Student: The target is a LuxR C-terminal-related transcriptional regulator from Pseudomonadota, possibly just one domain of it.
Target sequence: LKGRQLGADDYVTKPIDFDVLGTIIAARLAHVARTDVWVRDVQLNDREVETLTWVARGKTSVEIAQILALSKRTVDFHIDNAREKLGVSTRTEAAIKAVTGRLIDP
Starting nanobody, numbered sequentially from its first residue: QVQLQESGGGLVQPGGSLRLSCAASGSTDNIITTGWYRQVPGKERELVATINSDGNTYFADSARGRFTISRGNAKNTVYLQMNNLKPEDTAVYYCWSLVKSGRFYDTWGQGTQVTVSS

Computed backbone of the complex, before any changes:
Amino acid sequence: LKGRQLGADDYVTKPIDFDVLGTIIAARLAHVARTDVWVRDVQLNDREVETLTWVARGKTSVEIAQILALSKRTVDFHIDNAREKLGVSTRTEAAIKAVTGRLIDP
Amino acid sequence: QVQLQESGGGLVQPGGSLRLSCAASGSTDNIITTGWYRQVPGKERELVATINSDGNTYFADSARGRFTISRGNAKNTVYLQMNNLKPEDTAVYYCWSLVKSGRFYDTWGQGTQVTVSS
């Protein structure tokens, strides 16, 4: 698995490999359906779902802010809240966990 | 599905104004954000302005201060008011919407030509 991330998502020196991310998400969905407990007690609000869906699609916080007509600060706030609710350290982990837990459908 | 139809393009002198309209039809309750992109031949489309369902707006630096974006009374039409137009604003302008219907997807109009020339 070659999904290594360099620094914060908005400041990485290399772009995220979207083919690798898509493969990780697909494999995770299949595996979670058979072995892991669903994230059924986590409740993401609409803004958290919107922003995290775009994270899963590989967009930076600046790009998400432009697309959704929000400030970058607001986008980062929603991503941070989603990370806390999901109990993860990075926005990539938050996106993966949200997809595998069926909280978002990218 | 959501369909978008632009209108209001045309030829205008530098310093002039145009108002573009984007009429949405179909499942319009599912629209999250509507906006305008523009494309000069040989270049990629660039985002000009967006307006979300809460009425918040974004403008690219090239548009800020000269353009405004708004919704019509029925909320199925979005307008781009372009003032103090410059030759650099010459492009095909596309209406675009982000839609959530199960999944997120983009939909695009066919484009309207804006030409700023003396």
């Amino acid at each position: 698995l070659k999904g290594r991330q360099l620094g914060a998502d908005d400041y990485v020196t290399k772009p995220i490999d979207f083919d690798v991310l898509g493969t990780i998400i697909a494999a995770r969905l299949a595996h979670v359906a058979r072995t892991d407990v669903w994230v059924r007690d986590v409740q993401l609000n609409d803004r958290e779902v919107e922003t995290l869906t775009w994270v899963a699609r590989g967009k930076t916080s600046v790009e998400i802010a432009q697309i959704l007509a929000l400030s970058k600060r607001t986008v980062d706030f929603h991503i941070d809240n989603a990370r806390e609710k999901l109990g993860v350290s990075t926005r990539t982990e938050a996106a993966i966990k949200a997809v595998t837990g069926r909280l978002i459908d990218p | 599905q959501v369909q978008l139809q632009e209108s209001g393009g045309g030829l205008v002198q530098p310093g002039g104004s145009l108002r573009l309209s984007c009429a949405a039809s179909g499942s319009t309750d599912n629209i999250i954000t509507t906006g305008w992109y523009r494309q000069v031949p040989g270049k990629e489309r660039e985002l000009v302005a967006t307006i979300n369902s809460d009425g918040n707006t974004y403008f690219a630096d090239s548009a800020r201060g000269r353009f405004t974006i708004s919704r019509g009374n029925a909320k199925n039409t979005v307008y781009l008011q372009m003032n103090n137009l410059k030759p650099e604003d010459t492009a095909v302008y596309y209406c675009w919407s982000l839609v959530k219907s199960g999944r997120f997807y983009d939909t695009w109009g066919q484009g309207t030509q804006v030409t700023v020339s003396s």

Tutor: Everything we say about binding here rests on computed structures and computed outcomes, not on measurements.

Student: Suppose F104T is introduced into the binder, in CDR3. What happens to its binding?

Tutor: It probably weakens. In the starting design, the binder's F104 lies against the target's E50, on a helix. With T104, the model no longer settles on a reliable placement, so no new contact can be read. A likely reason is that threonine is smaller and more polar, and gives up most of the phenylalanine's nonpolar surface. The starting design remains the working design, meaning the best so far.

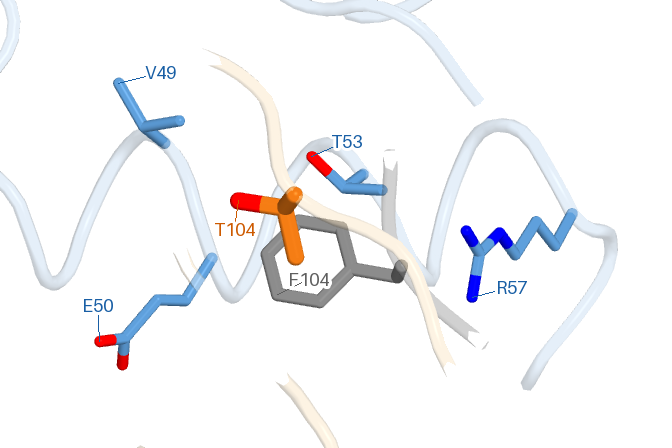
F104T in close-up, with the old side chain in gray, the new one in orange and the target's V49, E50, T53 and R57 in blue. Only one of the repeated predictions is pictured each time, with dashes for its possible hydrogen bonds; the description keeps to bonds found in a majority of the models.

Student: Assuming the Y58D variant is built, does it beat the working design at binding the target? That residue is in CDR2.

Tutor: Probably not; it is predicted to fall short. The binder's Y58 rests on the target's Q66 and A69, where a helix gives way to a loop. The aspartate variant has no dependable modelled pose. The replacement trades a broad aromatic ring for a short, charged side chain, which plausibly costs that contact. Y58 stays.

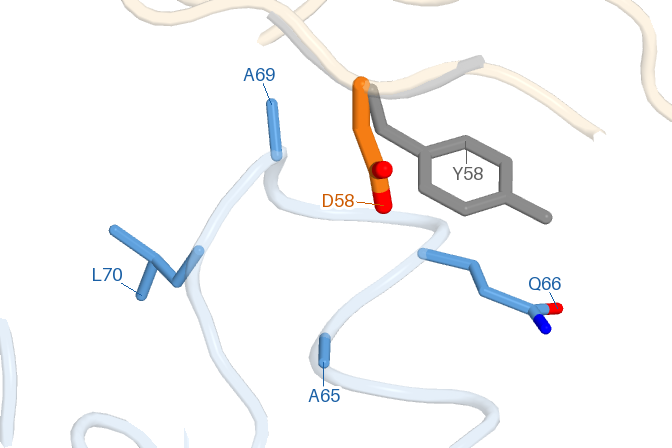
Y58D laid onto the earlier design's pose, with the target's A65, Q66, A69 and L70.

Student: What is the expected affinity change for the N56W variant, also in CDR2?

Tutor: A decrease. N56 only grazes the target's A69, so there is little contact to lose. Yet with W56 the model loses confidence in how the two proteins meet. Perhaps the much larger tryptophan is hard to accommodate there, but the contacts don't establish that. The working design is unchanged.

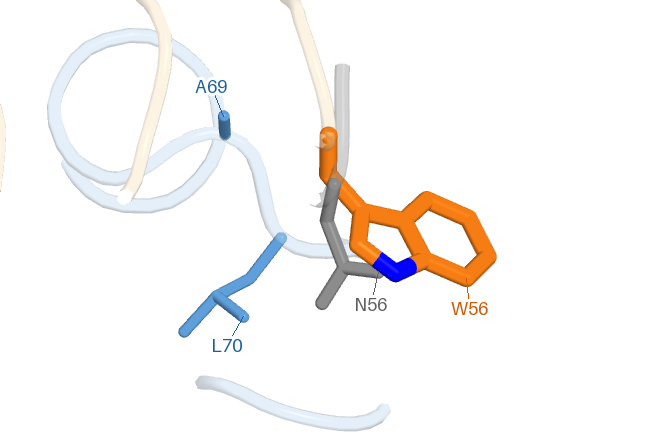
N56W in close-up, with the target's A69 and L70.

Student: Does N52M compromise recognition of the target?

Tutor: Yes, recognition is predicted to suffer. The side chain of N52, in CDR2, hydrogen-bonds to the backbone of the target's L68 and A69, and also sits against A69. No trustworthy pose emerges for M52. Methionine's side chain is nonpolar and can't replace those hydrogen bonds, which is the probable cause. Asparagine is kept.

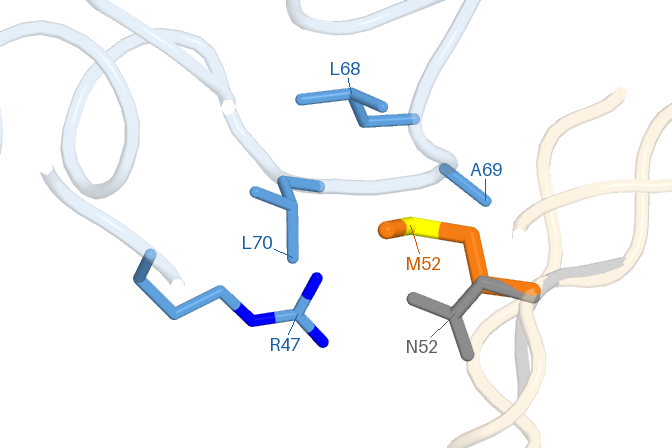
N52M laid onto the earlier design's pose, with the target's R47, L68, A69 and L70.

Student: Tell me what L98E does to affinity for the target. That one is in CDR3.

Tutor: The prediction is that it lowers it. L98 makes a nonpolar contact with the target's W54, and the glutamate variant yields no pose the model trusts. Putting a charge where a greasy side chain met an aromatic one is a reasonable explanation. L98 remains in the working design.

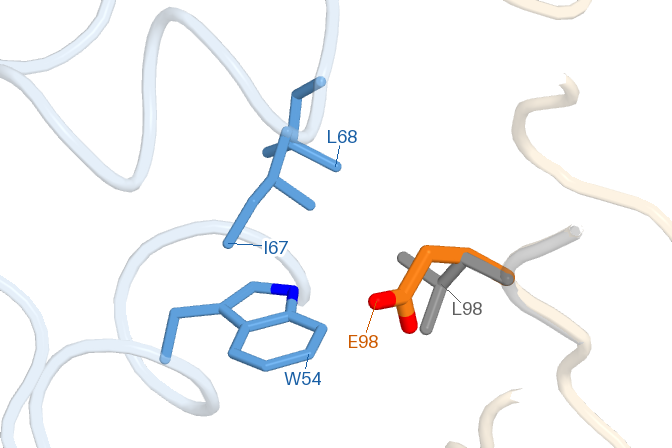
L98E laid onto the earlier design's pose, with the target's W54, I67 and L68.

Student: Suppose K100R and F104L are introduced together, both in CDR3. What happens to binding?

Tutor: It likely improves. K100 has no steady contact with the target, whereas R100 lies along D46 and V49 and forms a salt bridge with D46. At the other position, F104 touches E50, while L104 reaches both E50 and T53. The binder's I32 also gains contact with E50. Arginine's positive charge suits the acidic D46, and leucine keeps position 104 nonpolar, but the two replacements come as a pair, so neither can claim the gain. Both are carried forward in the new working design.

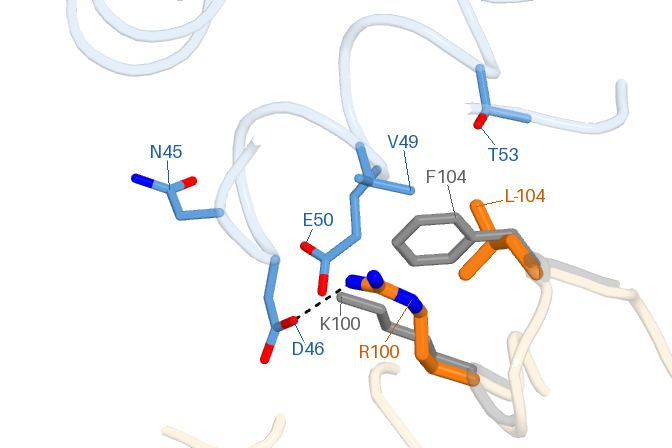
K100R and F104L, with the old binder laid onto the new pose and the target's N45, D46, V49, E50 and T53.

Student: Assuming the R103Y variant is built from there, does it beat the working design?

Tutor: Probably not; the prediction puts it behind. R103, in CDR3, forms a salt bridge with the target's D105, in a loop. Y103 has no lasting contact with the target. Elsewhere, the binder's L47 loses its contact with I67, while the backbone of L104 gains a hydrogen bond to R57. The simplest inference is that uncharged tyrosine can't replace the salt bridge. R103 stays.

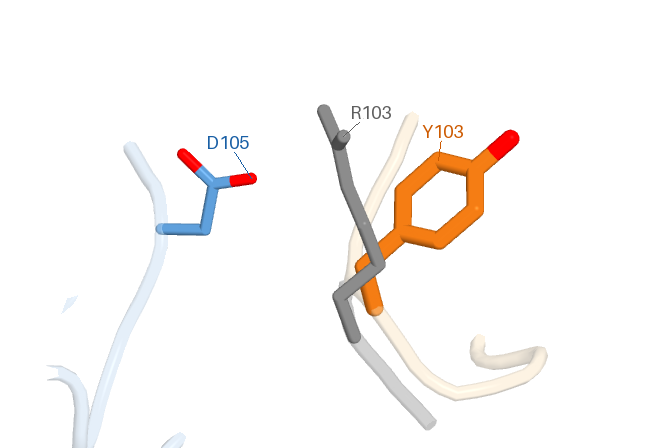
R103Y in close-up, with the target's D105.

Student: What is the expected affinity change for the T33M variant, in CDR1?

Tutor: A large decrease. T33 makes only light contact with the target's I67 and L68, but the model can't place the M33 variant with any assurance. Methionine is longer than threonine, so crowding is possible. Still, such faint starting contacts don't account for so big a predicted loss. The working design keeps T33.

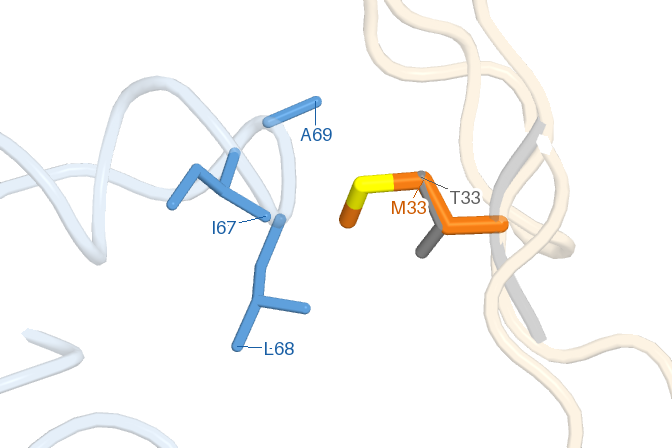
T33M laid onto the earlier design's pose, with the target's I67, L68 and A69.

Student: Does Y58D compromise recognition now that the working design carries R100 and L104?

Tutor: Yes, and badly, according to the prediction. In this background Y58 rests on the target's Q66, and D58 again leaves the model without a credible pose. The earlier inference still fits: the site loses an aromatic surface and receives a charge instead. Y58 is retained.

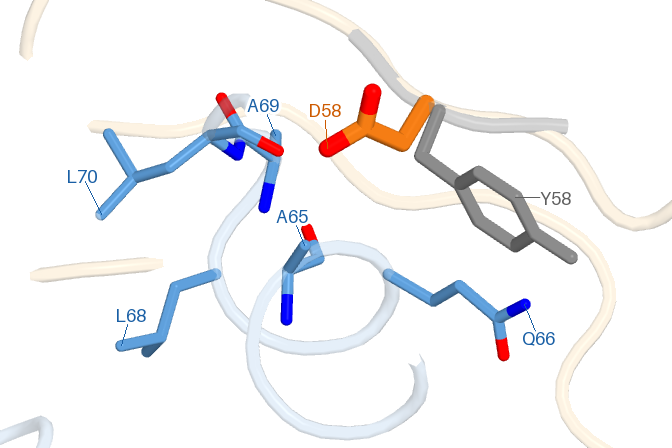
Y58D laid onto the earlier design's pose, with the target's A65, Q66, L68, A69 and L70.

Student: Tell me what D106E, in CDR3, does to affinity for the target.

Tutor: It is predicted to raise it by a large margin. D106 forms a salt bridge with the target's R57. In this variant's model, E106 lies against W54 instead, and the backbone of L104 hydrogen-bonds to R57. There are losses too: the binder's L47 leaves I67, and its W96 leaves W54. Glutamate has the same charge but is longer, which may help it reach W54. Even so, this mixed set of contacts doesn't explain the size of the gain. E106 joins the working design.

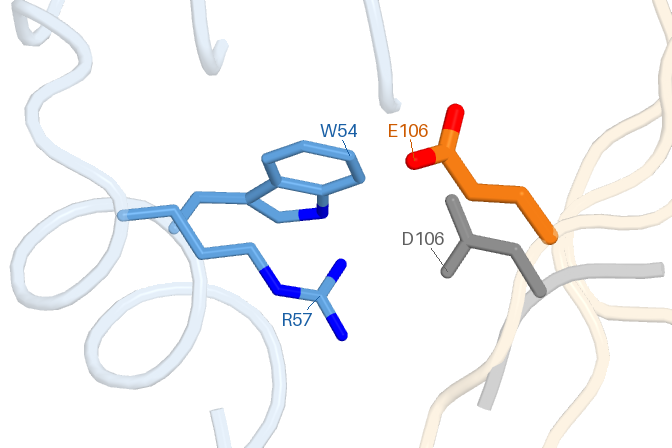
D106E in close-up, with the target's W54 and R57.

Student: Suppose T33R and T57I are introduced together, in CDR1 and CDR2. What happens to binding?

Tutor: It probably weakens greatly. T33 lightly touches the target's I67 and L68, and T57 lightly touches A69. With both replaced, no convincing pose remains. A long, charged arginine beside nonpolar I67 and L68 looks unfavorable, but this variant can't show which replacement does the damage. Neither is kept.

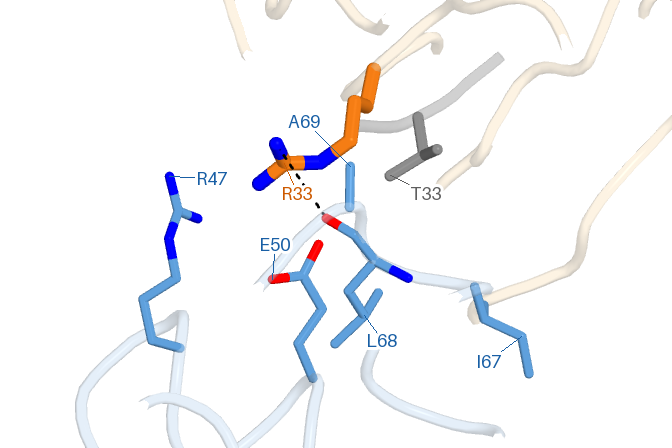
The T33R site of the T33R and T57I variant, with the target's R47, E50, I67, L68 and A69.

Student: Assuming the T57V variant is built, does it beat the working design?

Tutor: Probably not; the two are predicted to come out about even. V57 brushes the target's A69 just as T57 does. The side chains are similar in size, and so slight a contact seems to ask little of either. With no clear gain, T57 stays in the working design.

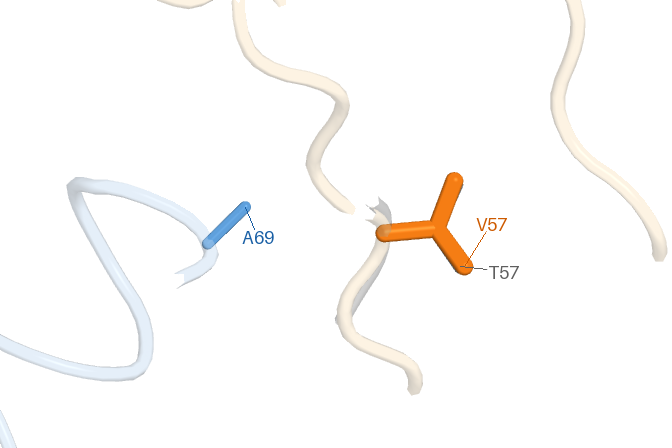
T57V in close-up, with the target's A69.

Student: What is the expected affinity change for the L98F variant?

Tutor: An increase. L98 touches only the target's W54, whereas F98 reaches E50, W54 and L68. Around it, the binder's T33 gains contact with L68, L47 with I67, and W96 with W54. The costs are a salt bridge between the binder's D54 and the target's R47, and contacts from R100 to V49 and from R103 to D105. Phenylalanine's larger aromatic surface plausibly suits this mostly nonpolar spot. F98 enters the working design.

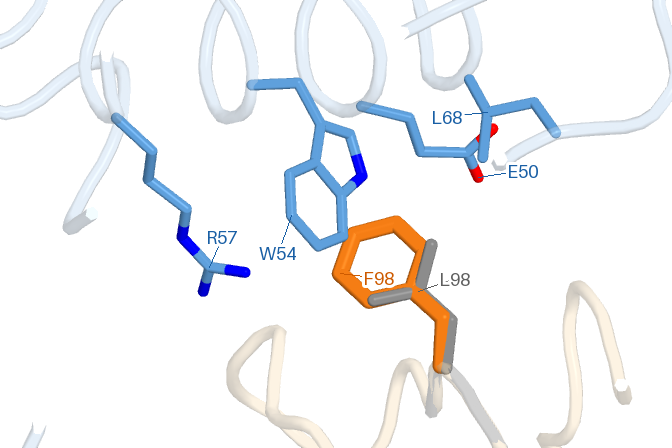
L98F, with the old binder laid onto the new pose and the target's E50, W54, R57 and L68.

Student: Does R100E compromise recognition of the target?

Tutor: Yes, severely, by the prediction. R100 now hydrogen-bonds to the backbone of the target's D46, lies against that residue, and forms a salt bridge with E50. With E100, the modelled complex is no longer reliable. The likely trouble is repulsion, since the replacement puts a negative charge near two acidic target residues. R100 stays.

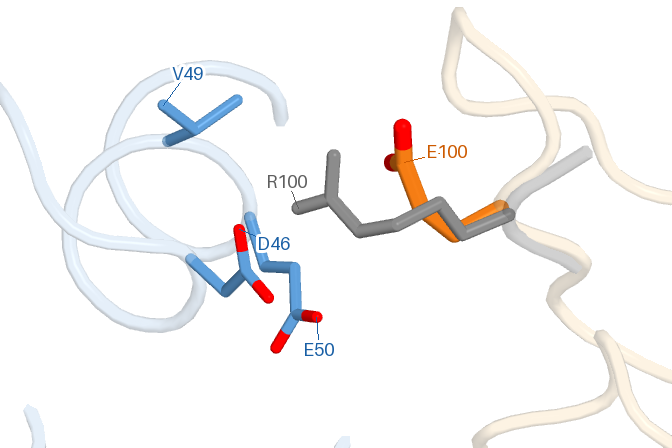
R100E laid onto the earlier design's pose, with the target's D46, V49 and E50.

Student: Tell me what I32R, in CDR1, does to affinity for the target.

Tutor: It is expected to lower it sharply. I32 rests on the target's E50. R32 keeps that contact and adds a salt bridge with E50, but it also brings a positive charge close to the target's R47. Meanwhile R100 loses its own salt bridge with E50, and E106 loses contact with W54. Some contacts appear as well: D54 pairs with R47, Y58 touches A69, and R100 touches V49. Repulsion from R47 may contribute, though the contacts don't fully explain so large a drop. I32 is kept.

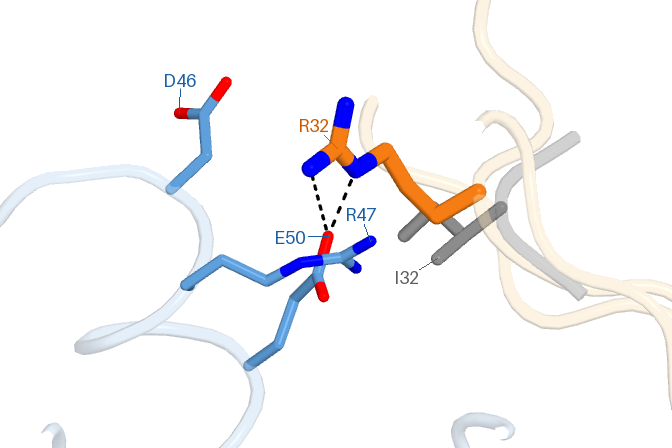
I32R in close-up, with the target's D46, R47 and E50.

Student: Suppose R100N is introduced into the binder. What happens to its binding?

Tutor: Probably little change. N100 gives up the contacts with the target's D46 and the salt bridge with E50, but makes a hydrogen bond to E50. Asparagine is polar and uncharged, so it avoids the repulsion a glutamate would bring. A positive charge therefore doesn't look essential here. The working design keeps R100.

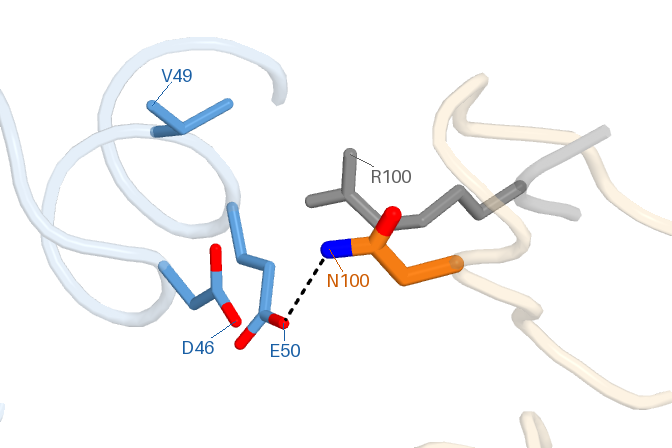
R100N in close-up, with the target's D46, V49 and E50.

Student: Assuming the F98W variant is built, does it beat the working design?

Tutor: Most likely not; it is predicted to fall far short. F98 touches the target's E50, W54 and L68. In the W98 model the binder sits differently, with the tryptophan against the target's V42, L86, K97, T100, G101 and L103, and hydrogen-bonded to T100 and the backbone of K97. Tryptophan's greater bulk may not suit the original spot, but because the whole pose changes, the contacts can't prove it. F98 remains.

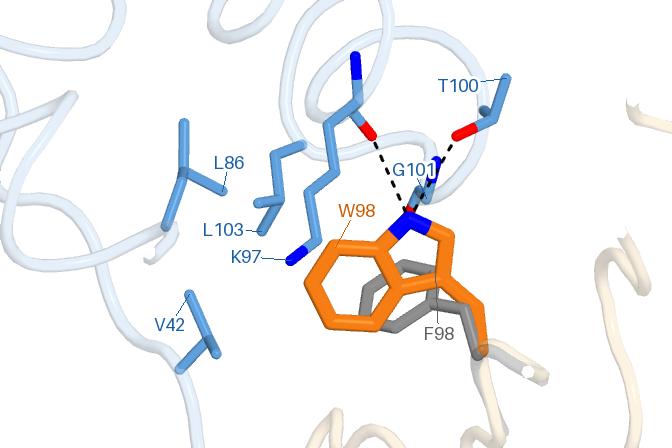
F98W, with the old binder laid onto the new pose and the target's V42, L86, K97, T100, G101 and L103.

Student: What is the expected affinity change for the Y58E variant?

Tutor: A large decrease. Y58 rests on the target's Q66, and the E58 variant has no pose worth reading. Glutamate is longer than aspartate, yet it too lacks the aromatic ring and carries a negative charge, so the same inference holds. Y58 stays.

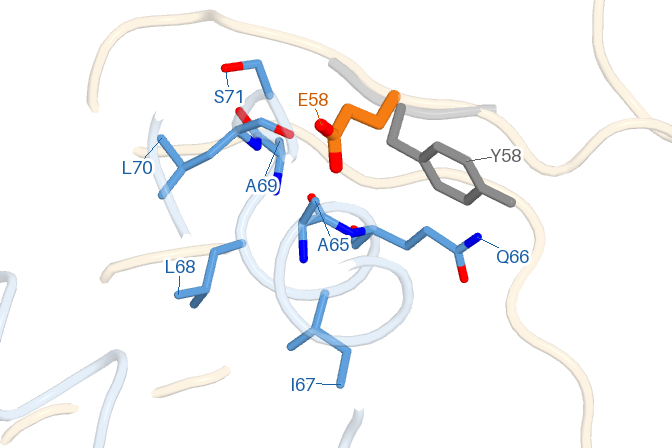
Y58E laid onto the earlier design's pose, with the target's A65, Q66, I67, L68, A69, L70 and S71.

Student: Which design is the overall best, then?

Tutor: The one carrying K100R, F104L, D106E and L98F, predicted to bind far better than the starting design.
Final design: QVQLQESGGGLVQPGGSLRLSCAASGSTDNIITTGWYRQVPGKERELVATINSDGNTYFADSARGRFTISRGNAKNTVYLQMNNLKPEDTAVYYCWSFVRSGRLYETWGQGTQVTVSS

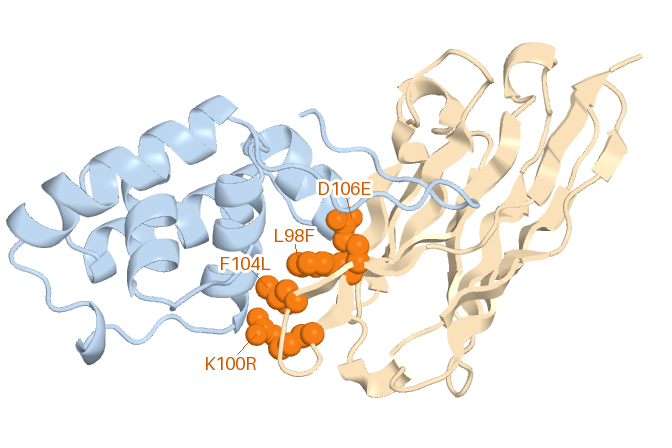
The whole final complex, with the target in pale blue, the binder in pale orange and the side chains that differ from the start as orange spheres.

Student: What does this target want from a binder?

Tutor: The predictions favor a nonpolar CDR3 core against the helix residues E50, T53 and W54. Position 98 favors phenylalanine over leucine; avoid glutamate there, and be wary of tryptophan. Position 104 suits leucine, though its benefit was never separated from that of K100R, and threonine does poorly.

Around that core, match charge. Near the target's D46 and E50, position 100 accepts arginine or asparagine but not glutamate. Keep R103 for D105. At 106, glutamate is strongly favored over aspartate; in the final model it both touches W54 and pairs with R57.

Where Q66, L68 and A69 lie, keep Y58's aromatic ring and avoid acids, and keep N52 for its hydrogen bonds to the target's backbone. T50 also hydrogen-bonds to the backbone of Q66, while L47 and W96 cover I67, but none of these three was varied. Avoid tryptophan at 56. Valine is tolerated at 57. Threonine at 33 is the safe choice: methionine does badly, and arginine did too, though only alongside T57I. Finally, keep isoleucine at 32, since arginine fares much worse there despite its salt bridge with E50. A new contact alone doesn't guarantee a better predicted binder.